Mutating a nanobody against ribosomal protein uL23

The surface covered by this nanobody took in the target's N-terminal loop, a short strand and the loop after it, the end of a helix, and the C-terminal tail. Much of it was hydrophobic, with exposed backbone along the strand. The target was large ribosomal subunit protein uL23 from Verrucomicrobiota. All structures and binding effects described here were computed, not measured in a laboratory.

Target sequence: MNEPFDHLQTVLLTEKATLLSEKENQYVFRVAPRANKLEIKRAVEVLFKKTVVNVNTANFAGKKKRERTASFGRRANWKKAIVTLKEGEKLDLV

Starting nanobody: QVQLVESGGGLVQPGGSLRLSCAASGFTSSNAYMYWVRQAPGKGPEWLSHMRLANGDTKYTDSVKGRFTISRDNAKNTLYLQMNSLKPDDTAVYYCVALIRGDYLTVYWGQGTQVTVSS

Predicted complex (target, then binder):
């Protein structure tokens, strides 16, 4: 029982990602660094009920912060996932 | 900062009712959607219902329409799932999910609460 939700912790949607989604049917997600492409695909398909045809990923280092918060783990690395939906499908960000 | 804590799960007989709660903190409602998702043993996750927090609009998957009701107490920032006429097939771990639109689209998950429908 692999839970696709174990690794899909954030979804990124920036102005750059928004432009991609309007022209190339692609969406940008922020996910846990250990999430693999299959897990990301499955999670997006379940949450949004769409068909994912491709996932590209890139790892990013967590931003360093000055020590004034107890939430130390919030500086963890993250993974950017660019998800392409089936032709004619769009995320309805309802 | 965002936290989602589910509660209200348990053992119930077929035909019974339960109300799940999801205490939410760390975000505002203007660009948020909240979801109920469940995962039964040996099955993949299943979307059940969501609410657009800005206007209260709701949607349900067909298998729970008429039996489950999503609602929210804005003062307590708490999402509810009222589950009636429960069946053994409703046995699953139930998750609260928040989708928050900001500079990034961010998805947060609760830890889940177990619901068991059995004689």
């Amino acid at each position: 029982m692999n839970e696709p939700f174990d690794h899909l912790q954030t979804v990124l949607l920036t102005e750059k990602a928004t432009l991609l989604s309007e022209k190339e049917n692609q969406y940008v997600f922020r996910v846990a660094p250990r999430a693999n492409k299959l897990e990301i695909k499955r999670a997006v398909e379940v949450l949004f009920k769409k068909t994912v045809v491709n996932v590209n990923t890139a790892n990013f280092a967590g931003k360093k912060k000055r020590e004034r918060t107890a939430s130390f783990g919030r500086r963890a690395n993250w993974k950017k996932a660019i998800v392409t939906l089936k032709e004619g499908e769009k995320l309805d960000l309802v | 900062q965002v936290q989602l804590v589910e509660s209200g799960g348990g053992l119930v007989q077929p035909g019974g009712s339960l109300r799940l709660s999801c205490a939410a903190s760390g975000f505002t409602s203007s660009n948020a959607y909240m979801y109920w998702v469940r995962q039964a043993p040996g099955k993949g996750p299943e979307w059940l219902s969501h609410m657009r927090l800005a206007n209260g609009d709701t949607k349900y998957t067909d298998s729970v329409k008429g039996r489950f009701t999503i609602s929210r107490d804005n003062a307590k920032n708490t999402l509810y799932l009222q589950m009636n006429s429960l069946k053994p097939d409703d046995t699953a771990v139930y998750y609260c999910v928040a989708l928050i639109r900001g500079d990034y689209l961010t998805v947060y998950w609760g830890q889940g609460t177990q619901v068991t429908v059995s004689s």

Residues are numbered sequentially along each chain, without an antibody numbering scheme. At the start, the binder's framework residues Val37, Pro45 and Trp109 gathered around target Phe5. Its third hypervariable loop, CDR3, ran beside the target strand, and Tyr33 in CDR1 lay against the tail. Each mutant was compared with the parent sequence, meaning the best design up to that point. All mutations were in the binder.

The Tyr35His + Tyr104Asp mutant was predicted to gain affinity. In CDR1, Tyr35 had only grazed target Leu47 and Phe48, whereas histidine packed against Leu47. In CDR3, Tyr104 had rested on target Leu12 and Thr14, while aspartate contacted Thr10 and Leu12 and hydrogen-bonded to the Leu13 backbone. A short carboxylate is well suited to accepting a bond from a backbone amide. Binder His50 also gained a hydrogen bond to target Lys49. Neither mutation could be credited alone, and both entered the parent sequence.

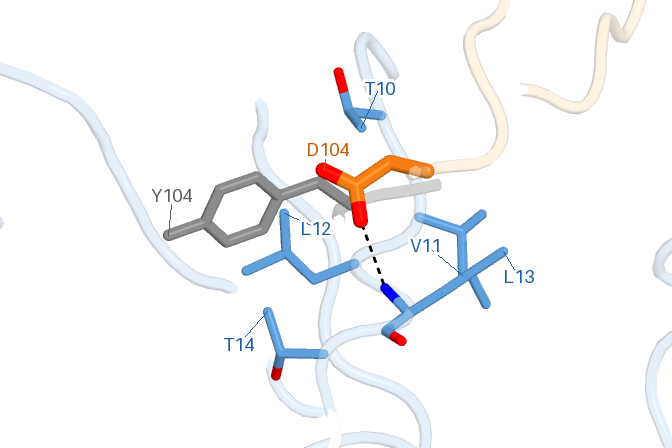
Tyr104Asp beside target Thr10 to Thr14, with the old side chain gray, the new one orange and target residues blue. In every panel, a dashed line is a polar contact in that particular model; a bond that most other predictions lack is treated as absent in the text.

Given Leu105Ile, the model expected essentially unaltered binding. This CDR3 residue kept its backbone hydrogen bond with target Val11 and its packing on Val11 and Leu93, while trading Phe48 for Leu13. One aliphatic side chain apparently served as well as the other. The parent sequence kept leucine.

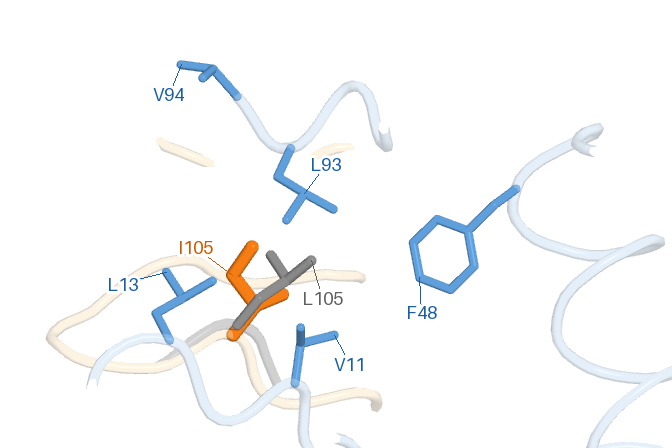
Leu105Ile among target Val11, Leu13, Phe48, Leu93 and Val94.

Thr106Ser, one position further along, hardly moved predicted binding. Both side chains only brushed target Gln9 and Thr10, so threonine's methyl group probably contributed little. The bond from binder His50 to target Lys49 disappeared without evident cost. Threonine stayed.

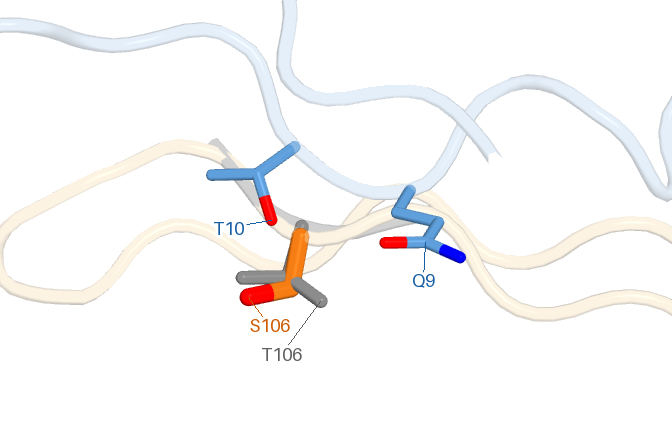
Thr106Ser near target Gln9 and Thr10.

The Tyr33Trp + His35Phe + Asp103Ser + Leu105Trp mutant was modelled as binding far less tightly than the parent sequence. It could not be placed reliably on the target, leaving no new contacts to read. Three mutations enlarged residues that had packed on target Val94, Leu47 and the patch around Val11, so crowding was a plausible but unproven cause.

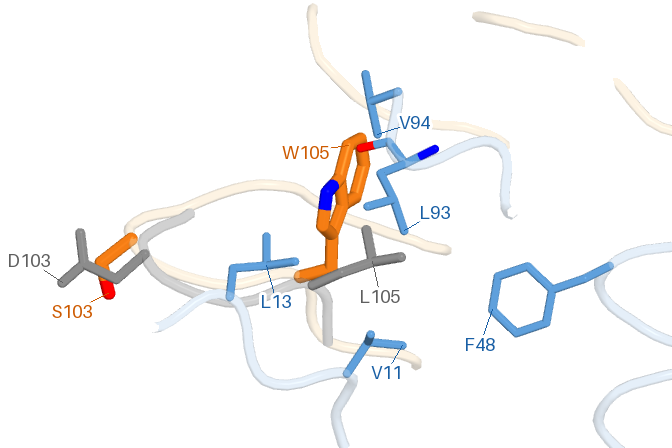
Leu105Trp and Asp103Ser laid onto the parent's pose, with target Val11, Leu13, Phe48, Leu93 and Val94.

The predicted effect of His35Asn + Val97Arg + Leu99Phe + Asp104Gln was strongly negative. Again no dependable pose emerged. Binder His35, Val97 and Leu99 had all packed on target Leu47, an unpromising neighbour for a charged arginine, and glutamine replaced the aspartate that bonded to the Leu13 backbone. Any of these could have contributed.

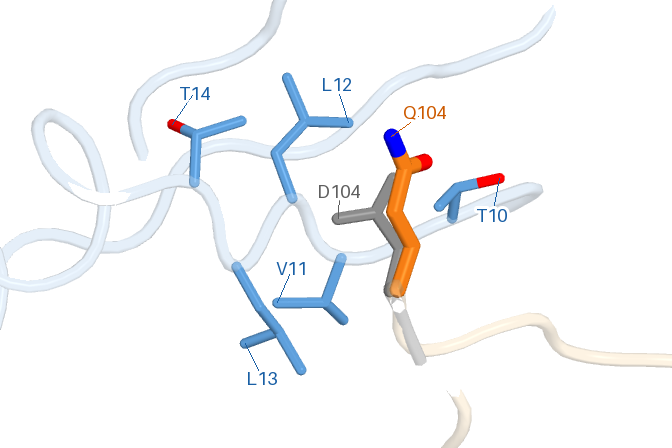
Asp104Gln laid onto the parent's pose, with target Thr10 to Thr14.

Tyr33Leu + Arg101Lys + Asp104Glu + Thr106Leu was expected to lose affinity. Leucine at 33 let go of target Val94, and leucine at 106 remained peripheral. In CDR3, Arg101 had packed on target Leu13 and bonded to the Leu93 backbone, but lysine only contacted Val94. Glu104 kept Thr10 while losing Leu12 and the Leu13 bond. Both charges were conserved, which suggested that side-chain length and shape mattered too.

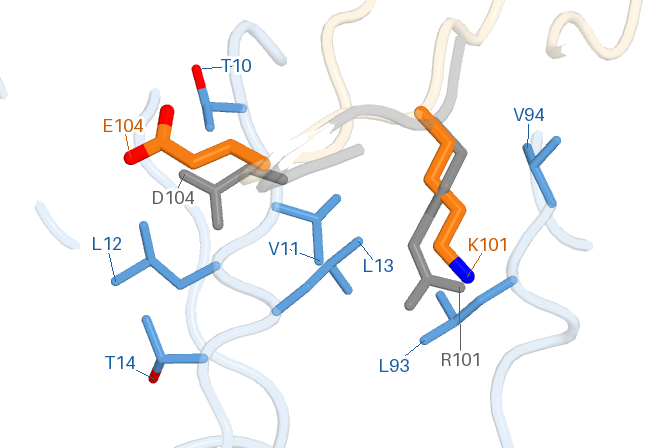
Asp104Glu and Arg101Lys with target Thr10 to Thr14, Leu93 and Val94.

With Tyr33Ile, the model expected greatly improved binding. Isoleucine packed on target Val94 as tyrosine had, and the new contacts arose elsewhere. Arg52 in CDR2 formed a salt bridge with target Asp92, and binder Leu105 reached Val94. A compact, branched side chain may have let the tail settle closer while still holding it. Small size alone seemed insufficient, since the leucine mutant had gained neither contact, though it carried other mutations. Ile33 joined the parent sequence.

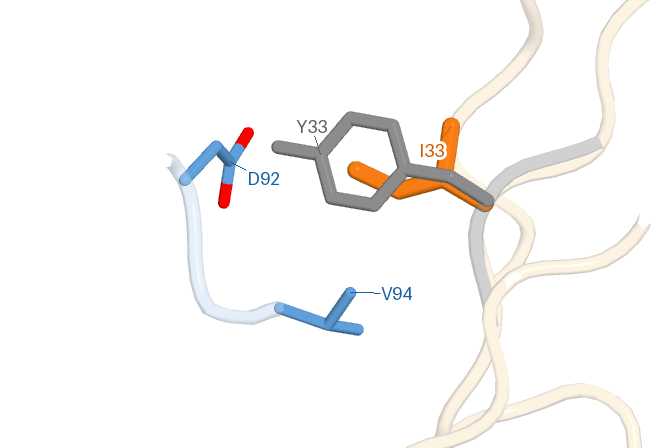
Tyr33Ile beside target Asp92 and Val94.

Ser30Ile + Asn31Gln + Thr106Glu + Val107Ile improved predicted binding. In CDR1, position 30 stayed clear of the target and position 31 still only skimmed Val94. Ile107 kept valine's packing on target Leu8, Gln9 and Leu47 and its backbone bond with Gln9. The clearest difference was Glu106, long enough to pack on target Thr10 and hydrogen-bond to it. That offered a likely explanation, although it was not tested alone. All four were carried forward.

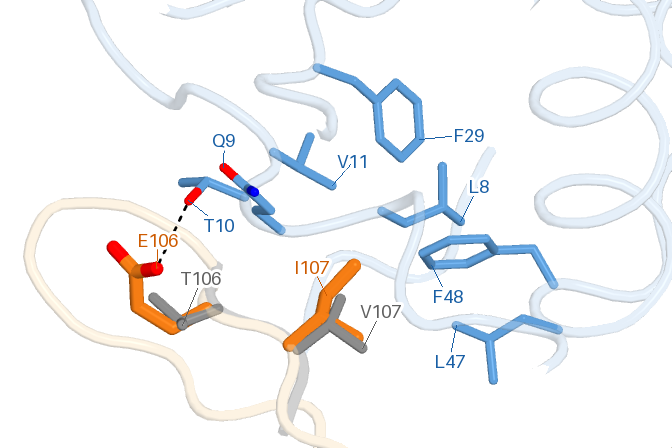
Val107Ile and Thr106Glu with target Leu8 to Val11, Phe29, Leu47 and Phe48.

Gln31Asn + Ile33Tyr + His35Tyr + Asp104Ile was predicted to bind much more weakly than the parent sequence. No trustworthy pose was found. The mutant undid the favourable change at 33, restored tyrosine near target Leu47, and left position 104 without a polar side chain for the Leu13 backbone. Their separate costs could not be judged.

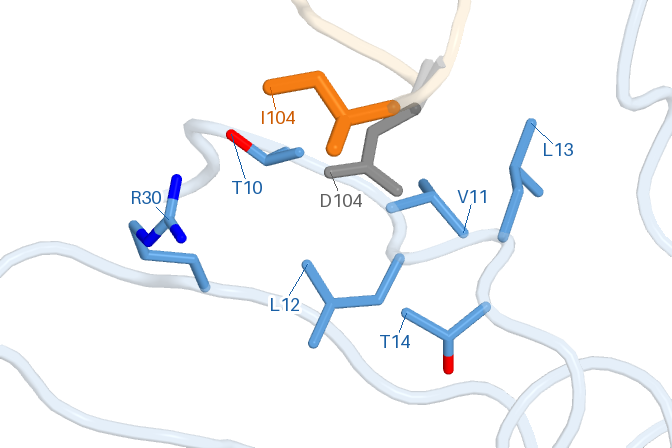
Asp104Ile laid onto the parent's pose, with target Thr10 to Thr14 and Arg30.

The computed effect of Gln31Val + Arg101Tyr + Glu106Tyr + Ile107Phe was sharply negative. Val31 made no lasting contact, Tyr101 lost target Val94 and the Leu93 bond, and Tyr106 lost the Thr10 bond. Phe107 reached more of the target, including Val11, Phe29 and Phe48, but binder Val97 and Leu99 came off Leu47 and Ile33 came off Val94. The ring may have wedged its neighbours away, so wider contact at one position need not mean a better fit.

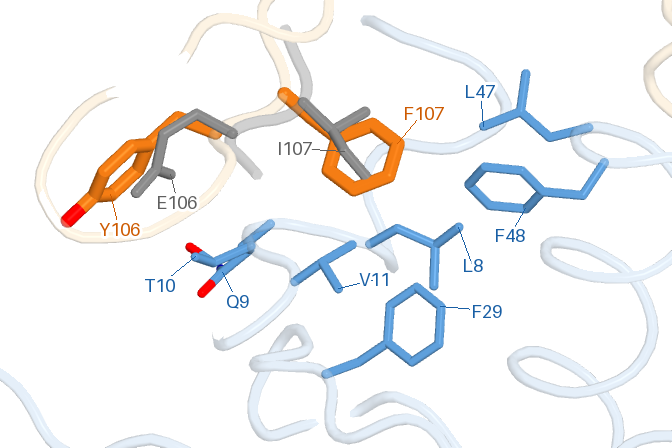
Ile107Phe and Glu106Tyr with target Leu8 to Val11, Phe29, Leu47 and Phe48.

The Asp103Glu mutant was predicted to keep the affinity of the parent sequence. Either acid made only glancing contact with target Leu13, so the extra methylene in this part of CDR3 presumably had little to act on. Aspartate was retained.

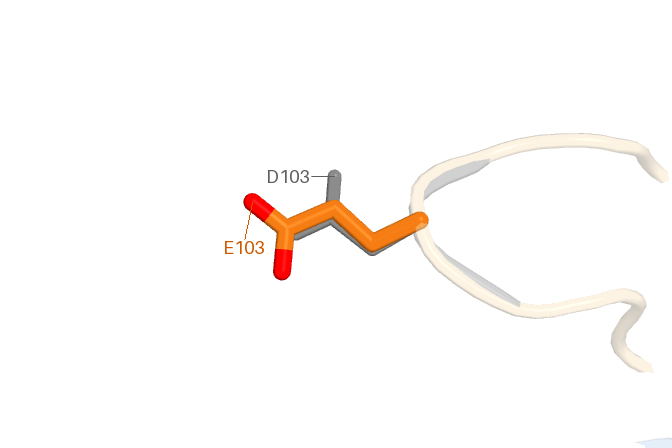
Asp103Glu, with no target residue near enough to be drawn.

Given Asp104Tyr + Leu105Ile, the model expected greatly diminished binding. Tyrosine still packed on target Thr10 and Leu12 but lost the Leu13 bond, and Ile105 traded Val94 for Leu13. Binder Arg101 also moved its hydrogen bond from the Leu93 backbone to that of Val94. Because Leu105Ile had been neutral in an earlier parent, losing aspartate was the likelier cause.

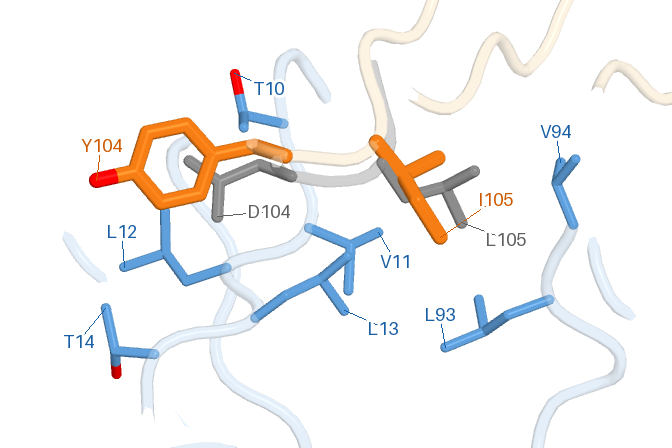
Leu105Ile and Asp104Tyr with target Thr10 to Thr14, Leu93 and Val94.

Asp104Ile on its own severely impaired predicted binding. Isoleucine touched only target Thr10, giving up Leu12 and the Leu13 bond. Binder Glu106 lost its hold on Thr10, and Leu105 left Val94. This single mutation established the importance of position 104 in the predictions and suggested that aspartate steadied the surrounding loop.

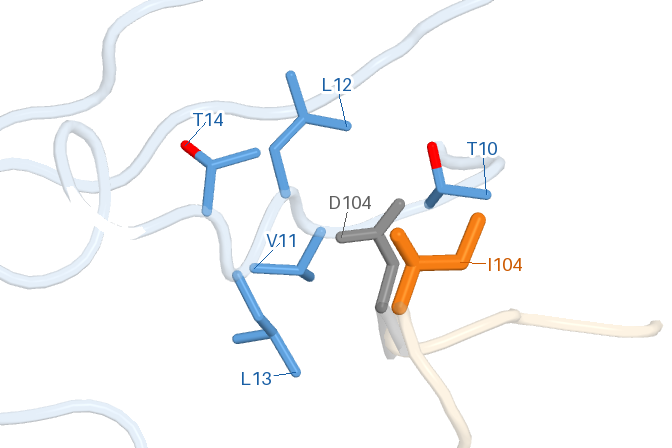
Asp104Ile beside target Thr10 to Thr14.

Ile33Val + Arg52Ser + Leu99Phe + Leu105Gly was modelled as binding far less tightly, and the binder shifted on the target. Val33 still met target Val94, but serine lost the Asp92 salt bridge. Gly105 kept the backbone bond with Val11 and had no side chain to pack. Phe99 left Leu47 and Phe48 for Val11 and Leu93, perhaps moving into the space that Leu105 had filled.

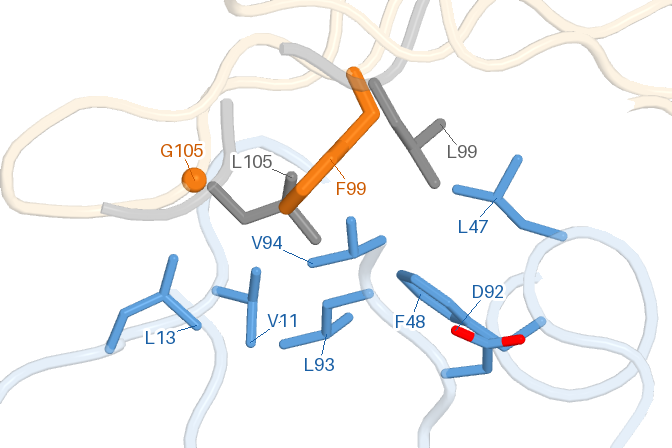
Leu105Gly and Leu99Phe with target Val11, Leu13, Leu47, Phe48 and Asp92 to Val94.

The effect of Ile33Asn + Asp104Trp on predicted binding was strongly negative. Polar asparagine scarcely reached target Val94, and tryptophan packed only on Leu12, without the Leu13 bond. Binder Arg101 lost its contacts with the tail, and Leu105 left Val94. The mutations plausibly loosened both the tail and the loop beyond the strand.

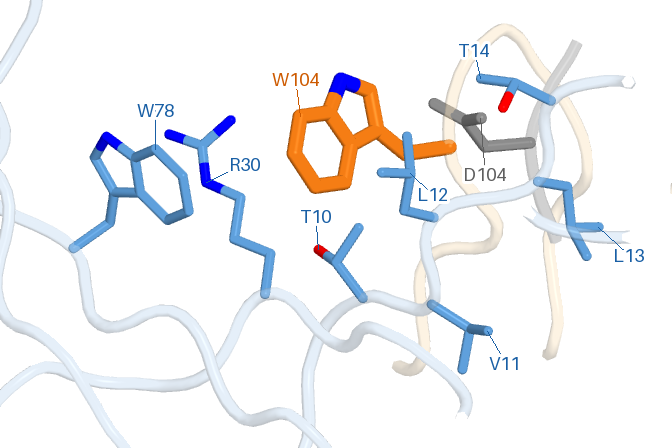
Asp104Trp with target Thr10 to Thr14, Arg30 and Trp78.

The Val97Pro + Leu99Ile + Asp103Ser + Asp104Tyr mutant was expected to lose much of its affinity. Pro97 and Ile99 preserved the packing around target Leu47, and Ser103 stayed marginal. Tyr104 again lacked the Leu13 bond, while binder Arg101 lost Leu13 and its Leu93 bond. The recurring pattern pointed to position 104, although proline could also have strained the backbone.

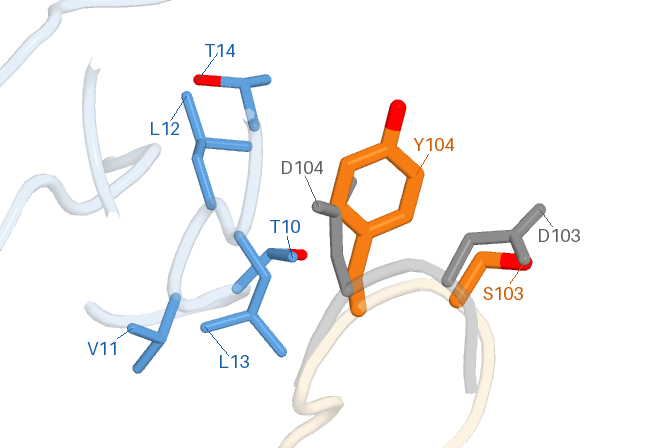
Asp104Tyr and Asp103Ser with target Thr10 to Thr14.

For Arg101Gln + Asp104Tyr + Glu106Thr + Ile107Val, the model expected much weaker binding. It gave no reliable placement. The mutations replaced the side chains that had bonded to target Leu93, Leu13 and Thr10, which may have left CDR3 with too few anchors.

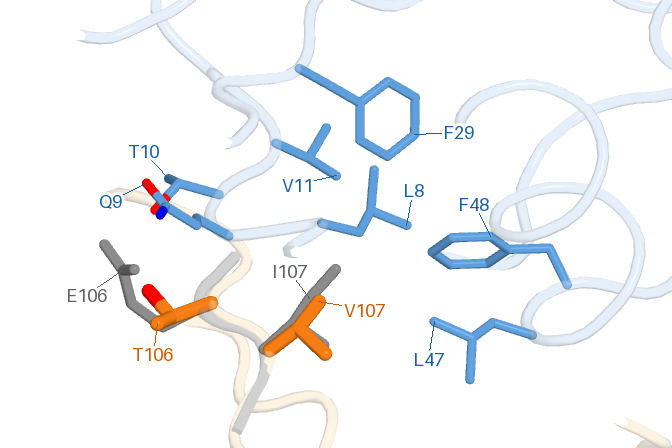
Ile107Val and Glu106Thr with target Leu8 to Val11, Phe29, Leu47 and Phe48.

Ile33Val + Arg101Val greatly impaired predicted binding. Both valines packed on target Val94, but Val101 lost Leu13 and the Leu93 backbone bond, and binder Leu105 left Val94. Arginine's combination of long reach and hydrogen-bond donors was probably missed, though the smaller residue at 33 may have shared the cost.

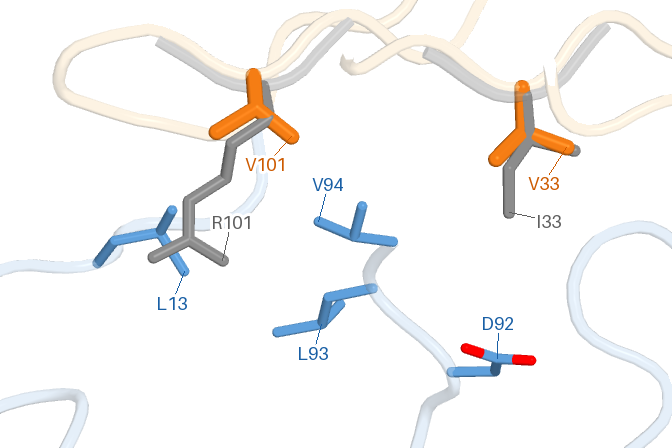
Arg101Val and Ile33Val with target Leu13 and Asp92 to Val94.

The best design overall carried Ser30Ile + Asn31Gln + Tyr33Ile + Tyr35His + Tyr104Asp + Thr106Glu + Val107Ile. It was predicted to bind far better than the starting nanobody, with a confidently modelled interface.

Final sequence: QVQLVESGGGLVQPGGSLRLSCAASGFTSIQAIMHWVRQAPGKGPEWLSHMRLANGDTKYTDSVKGRFTISRDNAKNTLYLQMNSLKPDDTAVYYCVALIRGDDLEIYWGQGTQVTVSS

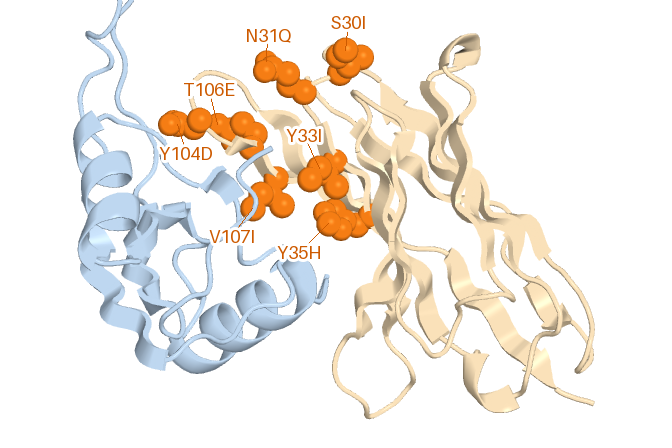
The final complex, with the target pale blue, the binder pale orange and side chains that differ from the start as orange spheres.

The predictions favored a CDR3 paired with the target strand through backbone bonds from binder positions 105 and 107, with aliphatic side chains at both. They favored aspartate at 104 for the target's Leu13 backbone and, less certainly, glutamate at 106 for Thr10. The target's tail was best held by binder Ile33 on Val94, Arg52 on Asp92 and Arg101 on the Leu93 backbone. Binder His35, Val97 and Leu99 covered target Leu47, while the unmutated framework enclosed Pro4 and Phe5. Position 103 tolerated either acid. The changes to avoid were replacing Asp104, restoring tyrosine at 33 and, on the evidence of combined mutants only, removing either arginine or putting large rings at 99, 105 or 107.